# Designing an antibody Fv against ribosomal protein bS18

The target is the bacterial small ribosomal subunit protein bS18.

Target sequence: MAKTGYRRFRPRVKVCYFCKEKIEEIDYKDVETLKKFLTPRGKILPRRNTGVCAKHQRQLARAIKRAREMALLPYIVY

Starting Fv, numbered sequentially along each chain: VH: QVQLVQSGAEVKKPGASVKVSCKAFGYTFTKSLIHWVRQAPGQGLEWVGWILPSDGFTNYAQKFQGRVTMTRDTSISTAYMELSRLRSDDTAVYYCARKGLKTPALDIWGQGTMVTVSS VL: DIQMTQSPSSVSASVGDRVTIACRASESIDLGLNWYQQRPGKAPQLLIYAASKLQSGVPSRFSGSGSGTDFTLTINSLQPEDFATYYCQQGYIGPLTFGGGTKLEIK

The two are predicted to dock like this:
């Protein structure tokens, strides 16, 4: 909880990164791209924070799961 | 029955290369990572790297970058590890091991291949 | 790279004893710790994965515990076949790393 004032709210850009970049299939080996959509603890960021479309969000989840299995990303046990 | 069977022992001189094979039986070779782990005499286990057989993607320990090459031949369910510019401290047993599909660990190991590097 | 430190490096024990082996990671690996047993002249065999889950066929006298950085392997009621070297290994993030091993010897 902030001690003073209001945090500055700015409109979230709701453009899907993968659609904008014309990426049809998300590559689990592209770790640098996948990391953009993870919290510091390695959890997948929700769509409301990233603007990733539903189609690409499903692909992203599969790609991240596979990258975790390959130890390219941290393996998170829940 | 699931198993990994490795090629036989090798004796090499310093500066040479060695290529160790690892043939998979009893499971779908392309669905699991093959890791390579070595063990010098009387020493612990050291991770060398892995290969994903489906697309040949590899990941190597920094120590071996530039000297190790991992390949596979999916038609015969066989993985390979080649180590070049051999030194005496490369003398070790080299193991291949599978990362399990449901078990996030190395659940099946080959019998090991002794590589001896001496003058 | 995540360093894995095992202690003790060796332990001398008798059949029937309870033995505890420690493994510490240099940074948190969550539950991403595996334990392997290696009998002399043999390949390692998986005992425990995800810190505490027994691999199929492993006797219930083996147990694992811990999370984050501190992990323990416990062997209750030691048997003759348990005299071997034990390795921890982090499977959390590449490059994968092993502990230095703990040799369990008969007293």
């Amino acid at each position: 909880m902030a001690k003073t004032g209001y945090r500055r709210f700015r409109p979230r850009v709701k453009v899907c990164y993968f659609c904008k970049e014309k990426i049809e299939e998300i590559d689990y080996k592209d770790v640098e791209t996948l990391k953009k959509f993870l919290t510091p603890r390695g959890k997948i960021l929700p769509r409301r924070n990233t603007g990733v479309c539903a189609k690409h969000q499903r692909q992203l989840a599969r790609a991240i799961k596979r990258a975790r299995e390959m130890a390219l990303l941290p393996y998170i046990v829940y | 029955q699931v198993q990994l069977v490795q090629s036989g022992a090798e004796v090499k001189k310093p500066g040479a290369s060695v290529k160790v094979s690892c043939k998979a039986f009893g499971y779908t070779f392309t669905k699991s990572l093959i890791h390579w782990v070595r063990q010098a005499p009387g020493q612990g286990l050291e991770w060398v790297g892995w290969i994903l057989p489906s697309d040949g993607f590899t990941n190597y320990a920094q120590k071996f970058q530039g000297r190790v090459t991992m390949t596979r031949d999916t038609s015969i369910s066989t993985a390979y590890m080649e180590l070049s510019r051999l030194r005496s401290d490369d003398t070790a047993v080299y193991y291949c091991a599978r990362k399990g599909l449901k078990t996030p660990a190395l659940d099946i190991w080959g019998q090991g291949t002794m590589v001896t590097v001496s003058s | 790279d995540i360093q894995m430190t095992q202690s003790p490096s060796s332990v001398s024990a008798s059949v029937g004893d309870r033995v505890t082996i420690a493994c510490r990671a240099s940074e948190s690996i969550d539950l991403g710790l595996n334990w392997y047993q290696q009998r002399p002249g043999k390949a390692p065999q998986l005992l425990i994965y995800a810190a505490s889950k027994l691999q199929s066929g492993v006797p219930s006298r083996f147990s694992g515990s811990g999370s984050g950085t501190d992990f323990t392997l416990t062997i209750n009621s030691l048997q003759p076949e348990d005299f071997a070297t034990y390795y921890c290994q982090q499977g959390y993030i590449g490059p994968l790393t092993f502990g230095g091993g703990t040799k369990l010897e008969i007293k």

All structures and binding effects described here are computed, not measured.

## CDR-H1 and the light-chain loops

With VH L33→Y and VL Y92→I together, the predicted interface is less stable than that of the starting design. Originally, VH L33 rests on target M70, while VL Y92 lies against target P74 and Y75 and shares a backbone hydrogen bond with Y75. The mutant cannot be placed reliably on the target, so contacts cannot apportion the blame. The starting design remains the current lead.

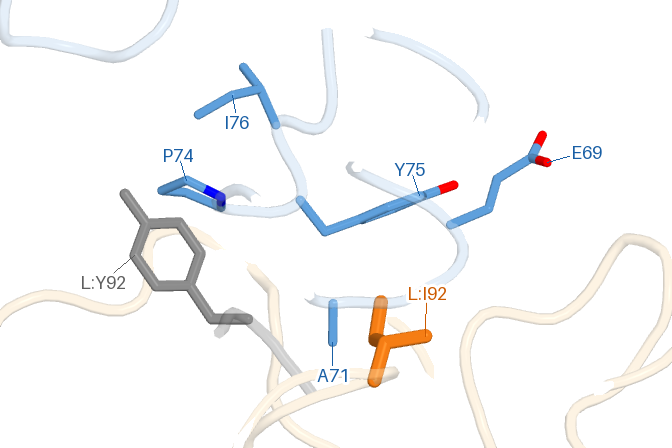
VL Y92→I overlaid on the starting pose near target E69, A71, P74, Y75 and I76, with the old side chain gray, the new one orange and target residues blue. Only one of the repeated predictions is pictured each time, with dashes for its possible hydrogen bonds; the text follows the consensus of the predictions, so the two can differ.

For VL G94→V, predicted binding improves. This CDR-L3 position keeps its backbone hydrogen bond to target A71, and valine adds packing against target A71 and L72. Covering these nonpolar loop residues probably outweighs the loss of contact between VH L52 and target Y28. The mutant becomes the current lead.

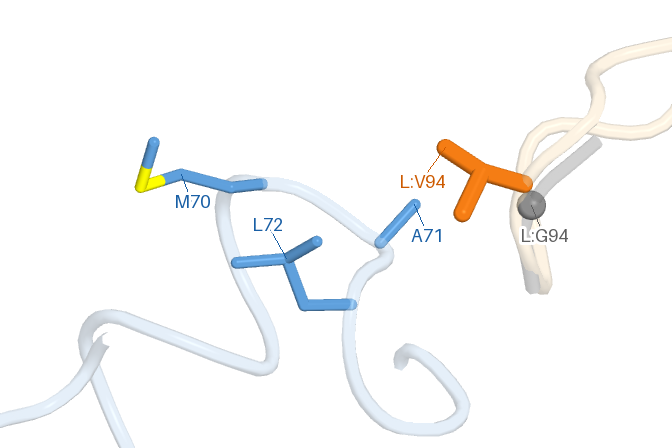
VL G94→V beside target M70, A71 and L72.

According to the model, VL Y92→I alone decreases binding. Isoleucine still touches target P74 and Y75, but the backbone hydrogen bond to Y75 disappears, and VL A50 loses target V77. Since that bond involves no side-chain atoms, the tyrosine ring may serve to hold the loop in register. The substitution is dropped.

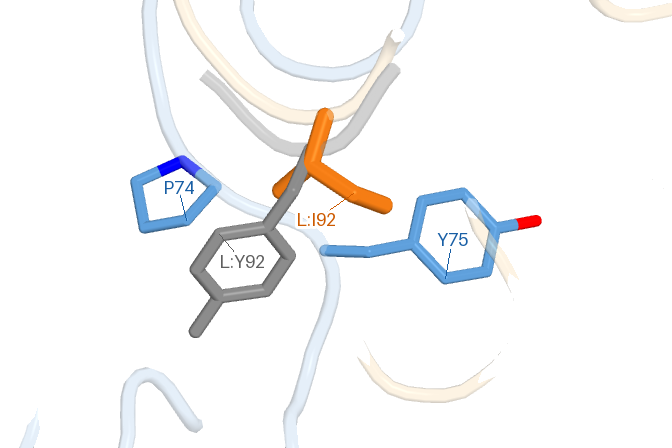
VL Y92→I beside target P74 and Y75.

Calculations indicate that VL Y92→L disfavors complex formation. Leucine likewise packs against target P74 and Y75 without the backbone bond. VL D30 picks up target I76, but VH P104 leaves target Y75 and VL A50 leaves target V77. Leucine has no β-branch, so isoleucine's branching is unlikely to be the whole problem. Tyrosine stays.

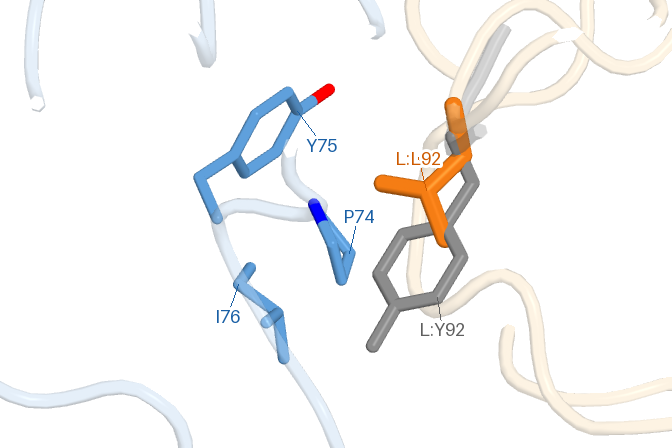
VL Y92→L with target P74, Y75 and I76.

In the prediction, VL A50→N makes the binder about as good at holding the target as the current lead. Either residue at this CDR-L2 position touches target V77. VL D30 gains a hydrogen bond to the V77 backbone without evident benefit, and alanine is retained.

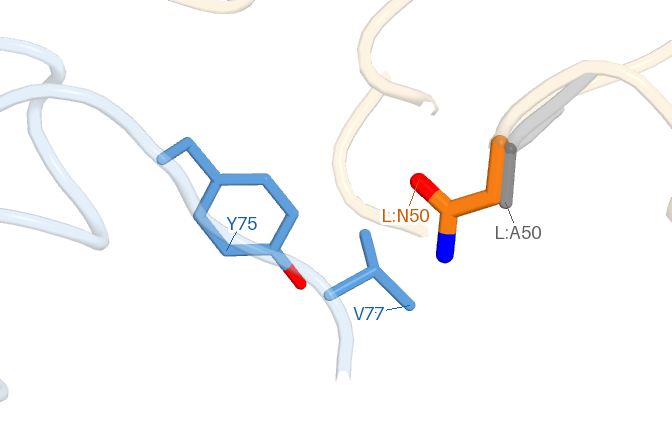
VL A50→N near target Y75 and V77.

## CDR-H2 and CDR-L3 along target M70 to Y75

After VH W50→L and VH L52→D, the modelled interface is less stable. VH W50 donates a hydrogen bond to the backbone of target M70 and covers M70 and L72, whereas leucine only grazes M70. VH D52 still touches M70 and forms a salt bridge with target R66. VH D55 switches its salt bridge from target K29 to R66, and VH F57 settles against target M70 and L72. These gains apparently fall short, though the pair does not isolate either substitution. Neither is kept.

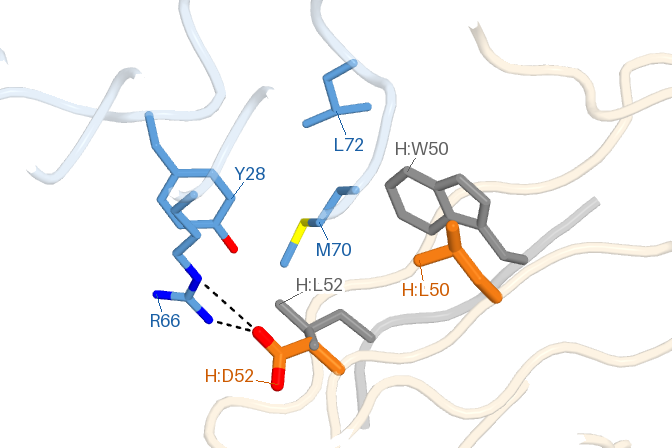
VH W50→L and VH L52→D among target Y28, R66, M70 and L72.

With VH L52→Y, computed binding improves relative to the current lead. Both side chains lie against M70, in a target helix, so no new contact explains the gain. An aromatic face may simply suit methionine's polarizable side chain better. The current lead now carries VH Y52 and VL V94.

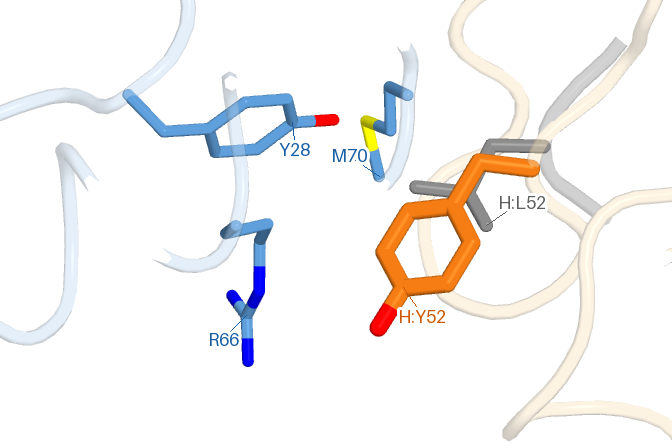
VH L52→Y near target Y28, R66 and M70.

On this background, the model has VL Y92→I decreasing binding. Isoleucine retains target P74 but loses both the packing and the backbone bond with target Y75. VH P104 also parts from Y75, and VL A50 from target V77, suggesting that tyrosine supports neighboring contacts too. The current lead stands.

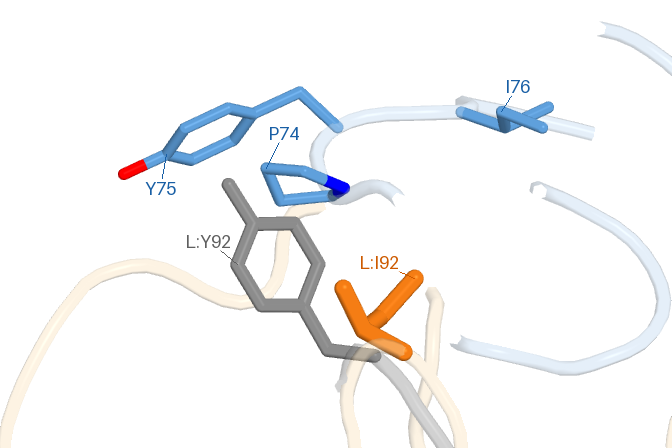
VL Y92→I with target P74, Y75 and I76.

By calculation, VH W50→L alone disfavors complex formation. Leucine cannot supply the indole's hydrogen bond, hardly reaches target M70 and gives up target L72. VH F57 gains contact with L72, apparently without making up the difference. Removing tryptophan is therefore costly even without VH D52, and VH W50 stays.

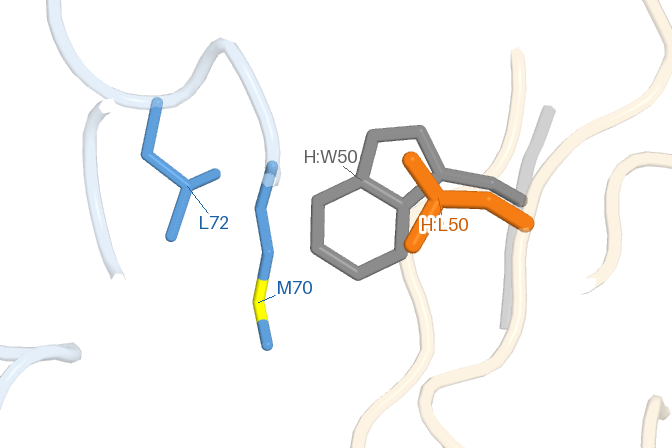
VH W50→L beside target M70 and L72.

Together, VH D55→N and VL V94→G are predicted to make the binder far worse at holding the target. In the current lead, VH D55 hydrogen-bonds to target Y28, while VL V94 bonds to the target A71 backbone and covers A71 and L72. The mutant has no dependable pose. Undoing the earlier valine gain probably contributes, but the effect of neutralizing the aspartate is unresolved. Both substitutions are discarded.

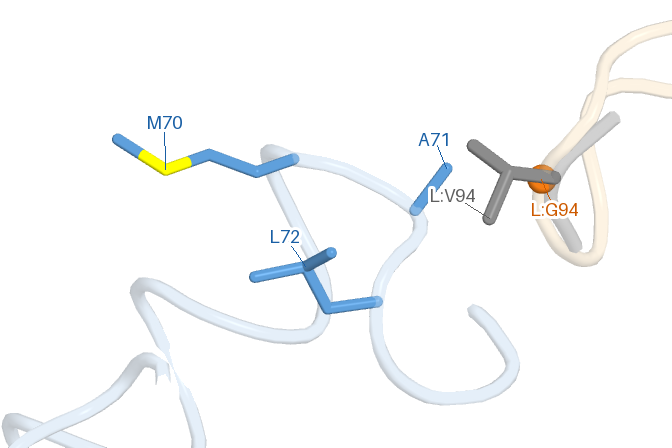
VL V94→G near target M70, A71 and L72.

## Around the target's C-terminal loop

The predicted interface is more stable after VL G32→A and VL G91→I. VL G32 has no consistent contact, and alanine just brushes target Y75 and V77. VL G91 only skims target A71 and Y75, whereas isoleucine packs against Y75. VL D30 also gains a hydrogen bond to the target V77 backbone. The added nonpolar bulk plausibly fills space around Y75, though neither substitution can be credited alone. Both enter the current lead.

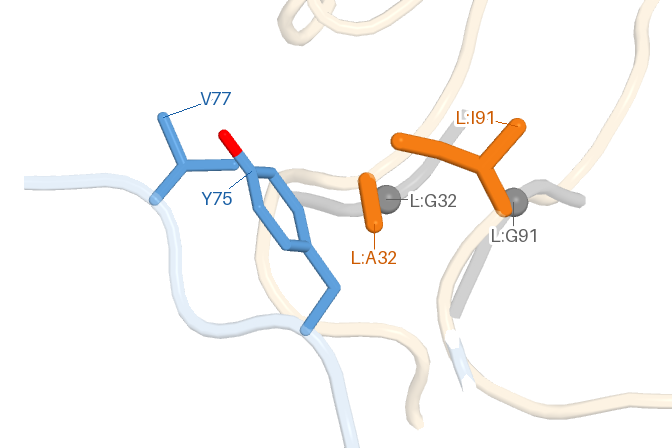
VL G32→A and VL G91→I beside target Y75 and V77.

For VH N59→I with VL V94→Y, predicted binding deteriorates. VH I59 turns a marginal touch on target L72 into packing. VL Y94 keeps the backbone bond to target A71 but packs against L72 instead of A71. Elsewhere, VH Y52 gains target Y28 and VH F57 gains L72. The added contacts do not explain the decline, which might reflect crowding around L72 or lost packing on A71. Neither substitution is adopted.

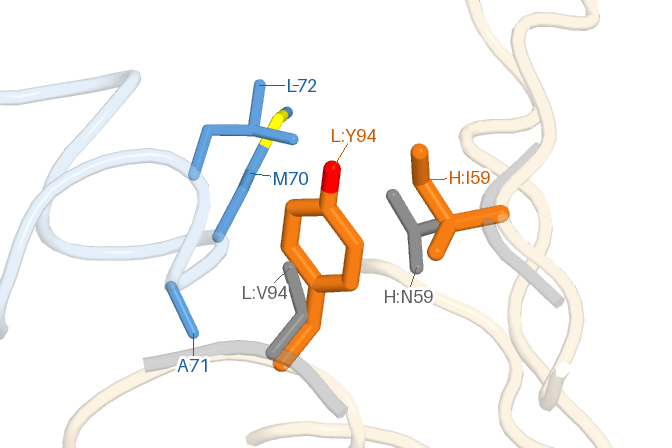
VH N59→I and VL V94→Y around target M70, A71 and L72.

## CDR-H3

According to the model, VH K102→D leaves binding essentially unaffected. Neither residue contacts the target consistently, which probably explains why reversing the charge matters little, even against such a basic protein. The current lead keeps lysine.

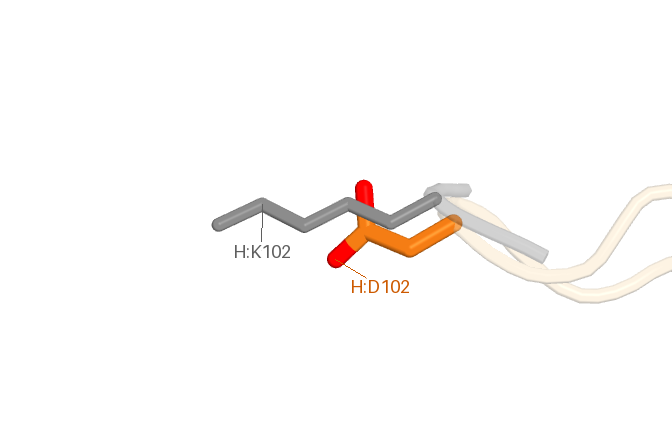
VH K102→D, with no target residue close enough to draw.

Calculations indicate that VH G100→R is roughly neutral toward complex formation. Like glycine, arginine finds no lasting partner on the target. Neighboring VH L101 gains packing against target R66, E69 and M70, while VL I91 loses target Y75. These shifts may cancel, and glycine is retained.

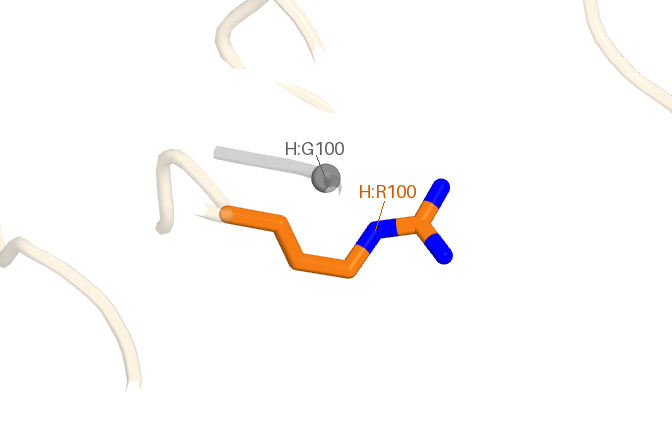
VH G100→R, with no target residue within drawing range.

## The CDR-H2 and CDR-L3 surfaces

The reversion VH Y52→L is predicted to make the binder worse at holding the target. Both residues touch target M70, so the contacts again leave the difference unexplained. The result agrees with the earlier gain from tyrosine, which remains in the current lead.

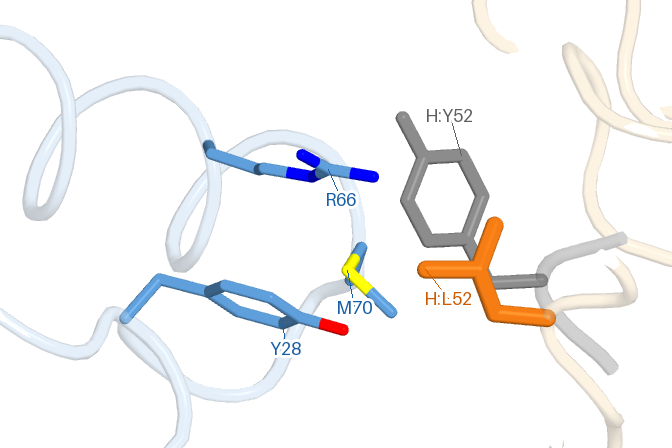
VH Y52→L near target Y28, R66 and M70.

With VH W50→L in the current lead, the computed interface is far less stable. The hydrogen bond to target M70 and the packing on M70 and L72 shrink to a glancing contact with M70. VH F57 and VL V94 take up L72, but VL D30 loses its bond to target V77 and VL I91 loses target Y75. The tryptophan may thus help seat both chains, and it is kept.

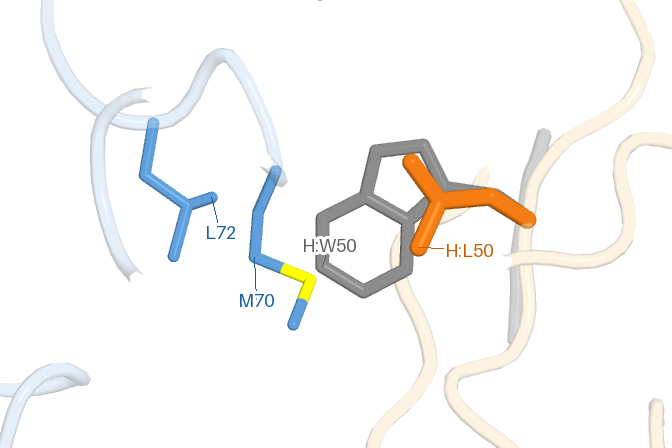
VH W50→L with target M70 and L72.

For VL I93→K, modelled binding deteriorates. Isoleucine lies against target L73 and P74, while lysine leaves both and only brushes target A71. A flexible, charged side chain is probably a poor match for this nonpolar patch, and isoleucine stays.

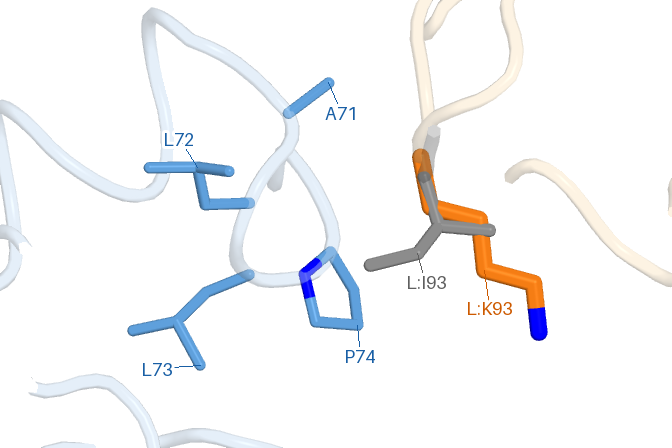
VL I93→K beside target A71, L72, L73 and P74.

In the model, VH S54→K leaves binding about the same. Serine has no regular target contact, and lysine brings a positive charge near target R66. Any repulsion seems small, perhaps because solvent screens it. The substitution is not carried forward.

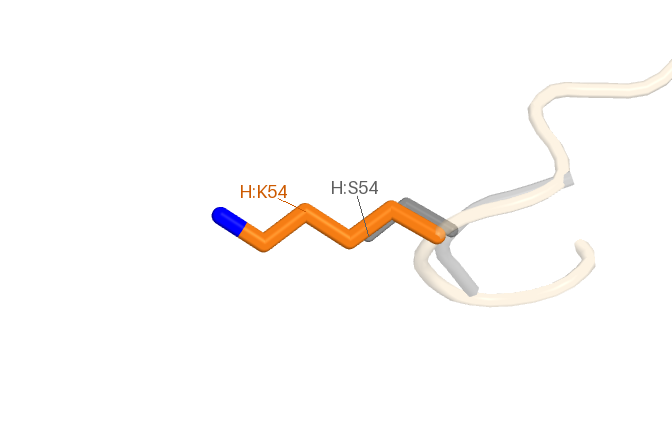
VH S54→K, with no target residue drawn.

## The whole interface

The best design overall carries VH L52→Y, VL G32→A, VL G91→I and VL G94→V. It is predicted to bind far better than the starting Fv, with a confidently modelled interface.

Final Fv: VH: QVQLVQSGAEVKKPGASVKVSCKAFGYTFTKSLIHWVRQAPGQGLEWVGWIYPSDGFTNYAQKFQGRVTMTRDTSISTAYMELSRLRSDDTAVYYCARKGLKTPALDIWGQGTMVTVSS VL: DIQMTQSPSSVSASVGDRVTIACRASESIDLALNWYQQRPGKAPQLLIYAASKLQSGVPSRFSGSGSGTDFTLTINSLQPEDFATYYCQQIYIVPLTFGGGTKLEIK

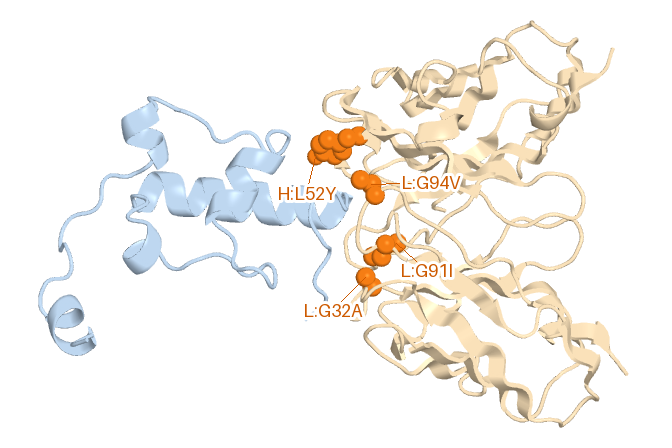
The final complex, with the target pale blue, the binder pale orange and side chains that differ from the start as orange spheres.

The predictions favor a binder that covers the largely nonpolar target stretch from M70 to V77 and hydrogen-bonds to its backbone. Around target M70, they prefer aromatics to leucine: VH W50 supplies both packing and a hydrogen bond, and VH Y52 lies against the methionine.

Along the target loop, they favor VL Y92 against P74 and Y75 with its backbone bond intact, nonpolar VL I93 on L73 and P74, and compact VL V94 on A71. VL A32 and VL I91 are favored as a pair near target Y75. At the edges, VH D55 and VH F57 meet target Y28, and VL D30 and VL L31 meet target V77, although none is tested alone.

The predictions argue against leucine at VH 50 or 52, leucine or isoleucine at VL 92, and lysine at VL 93. They also disfavor VH I59 with VL Y94, and especially VH N55 with VL G94. Changing charge at VH 54, 100 or 102, outside the steady contacts, brings no expected gain.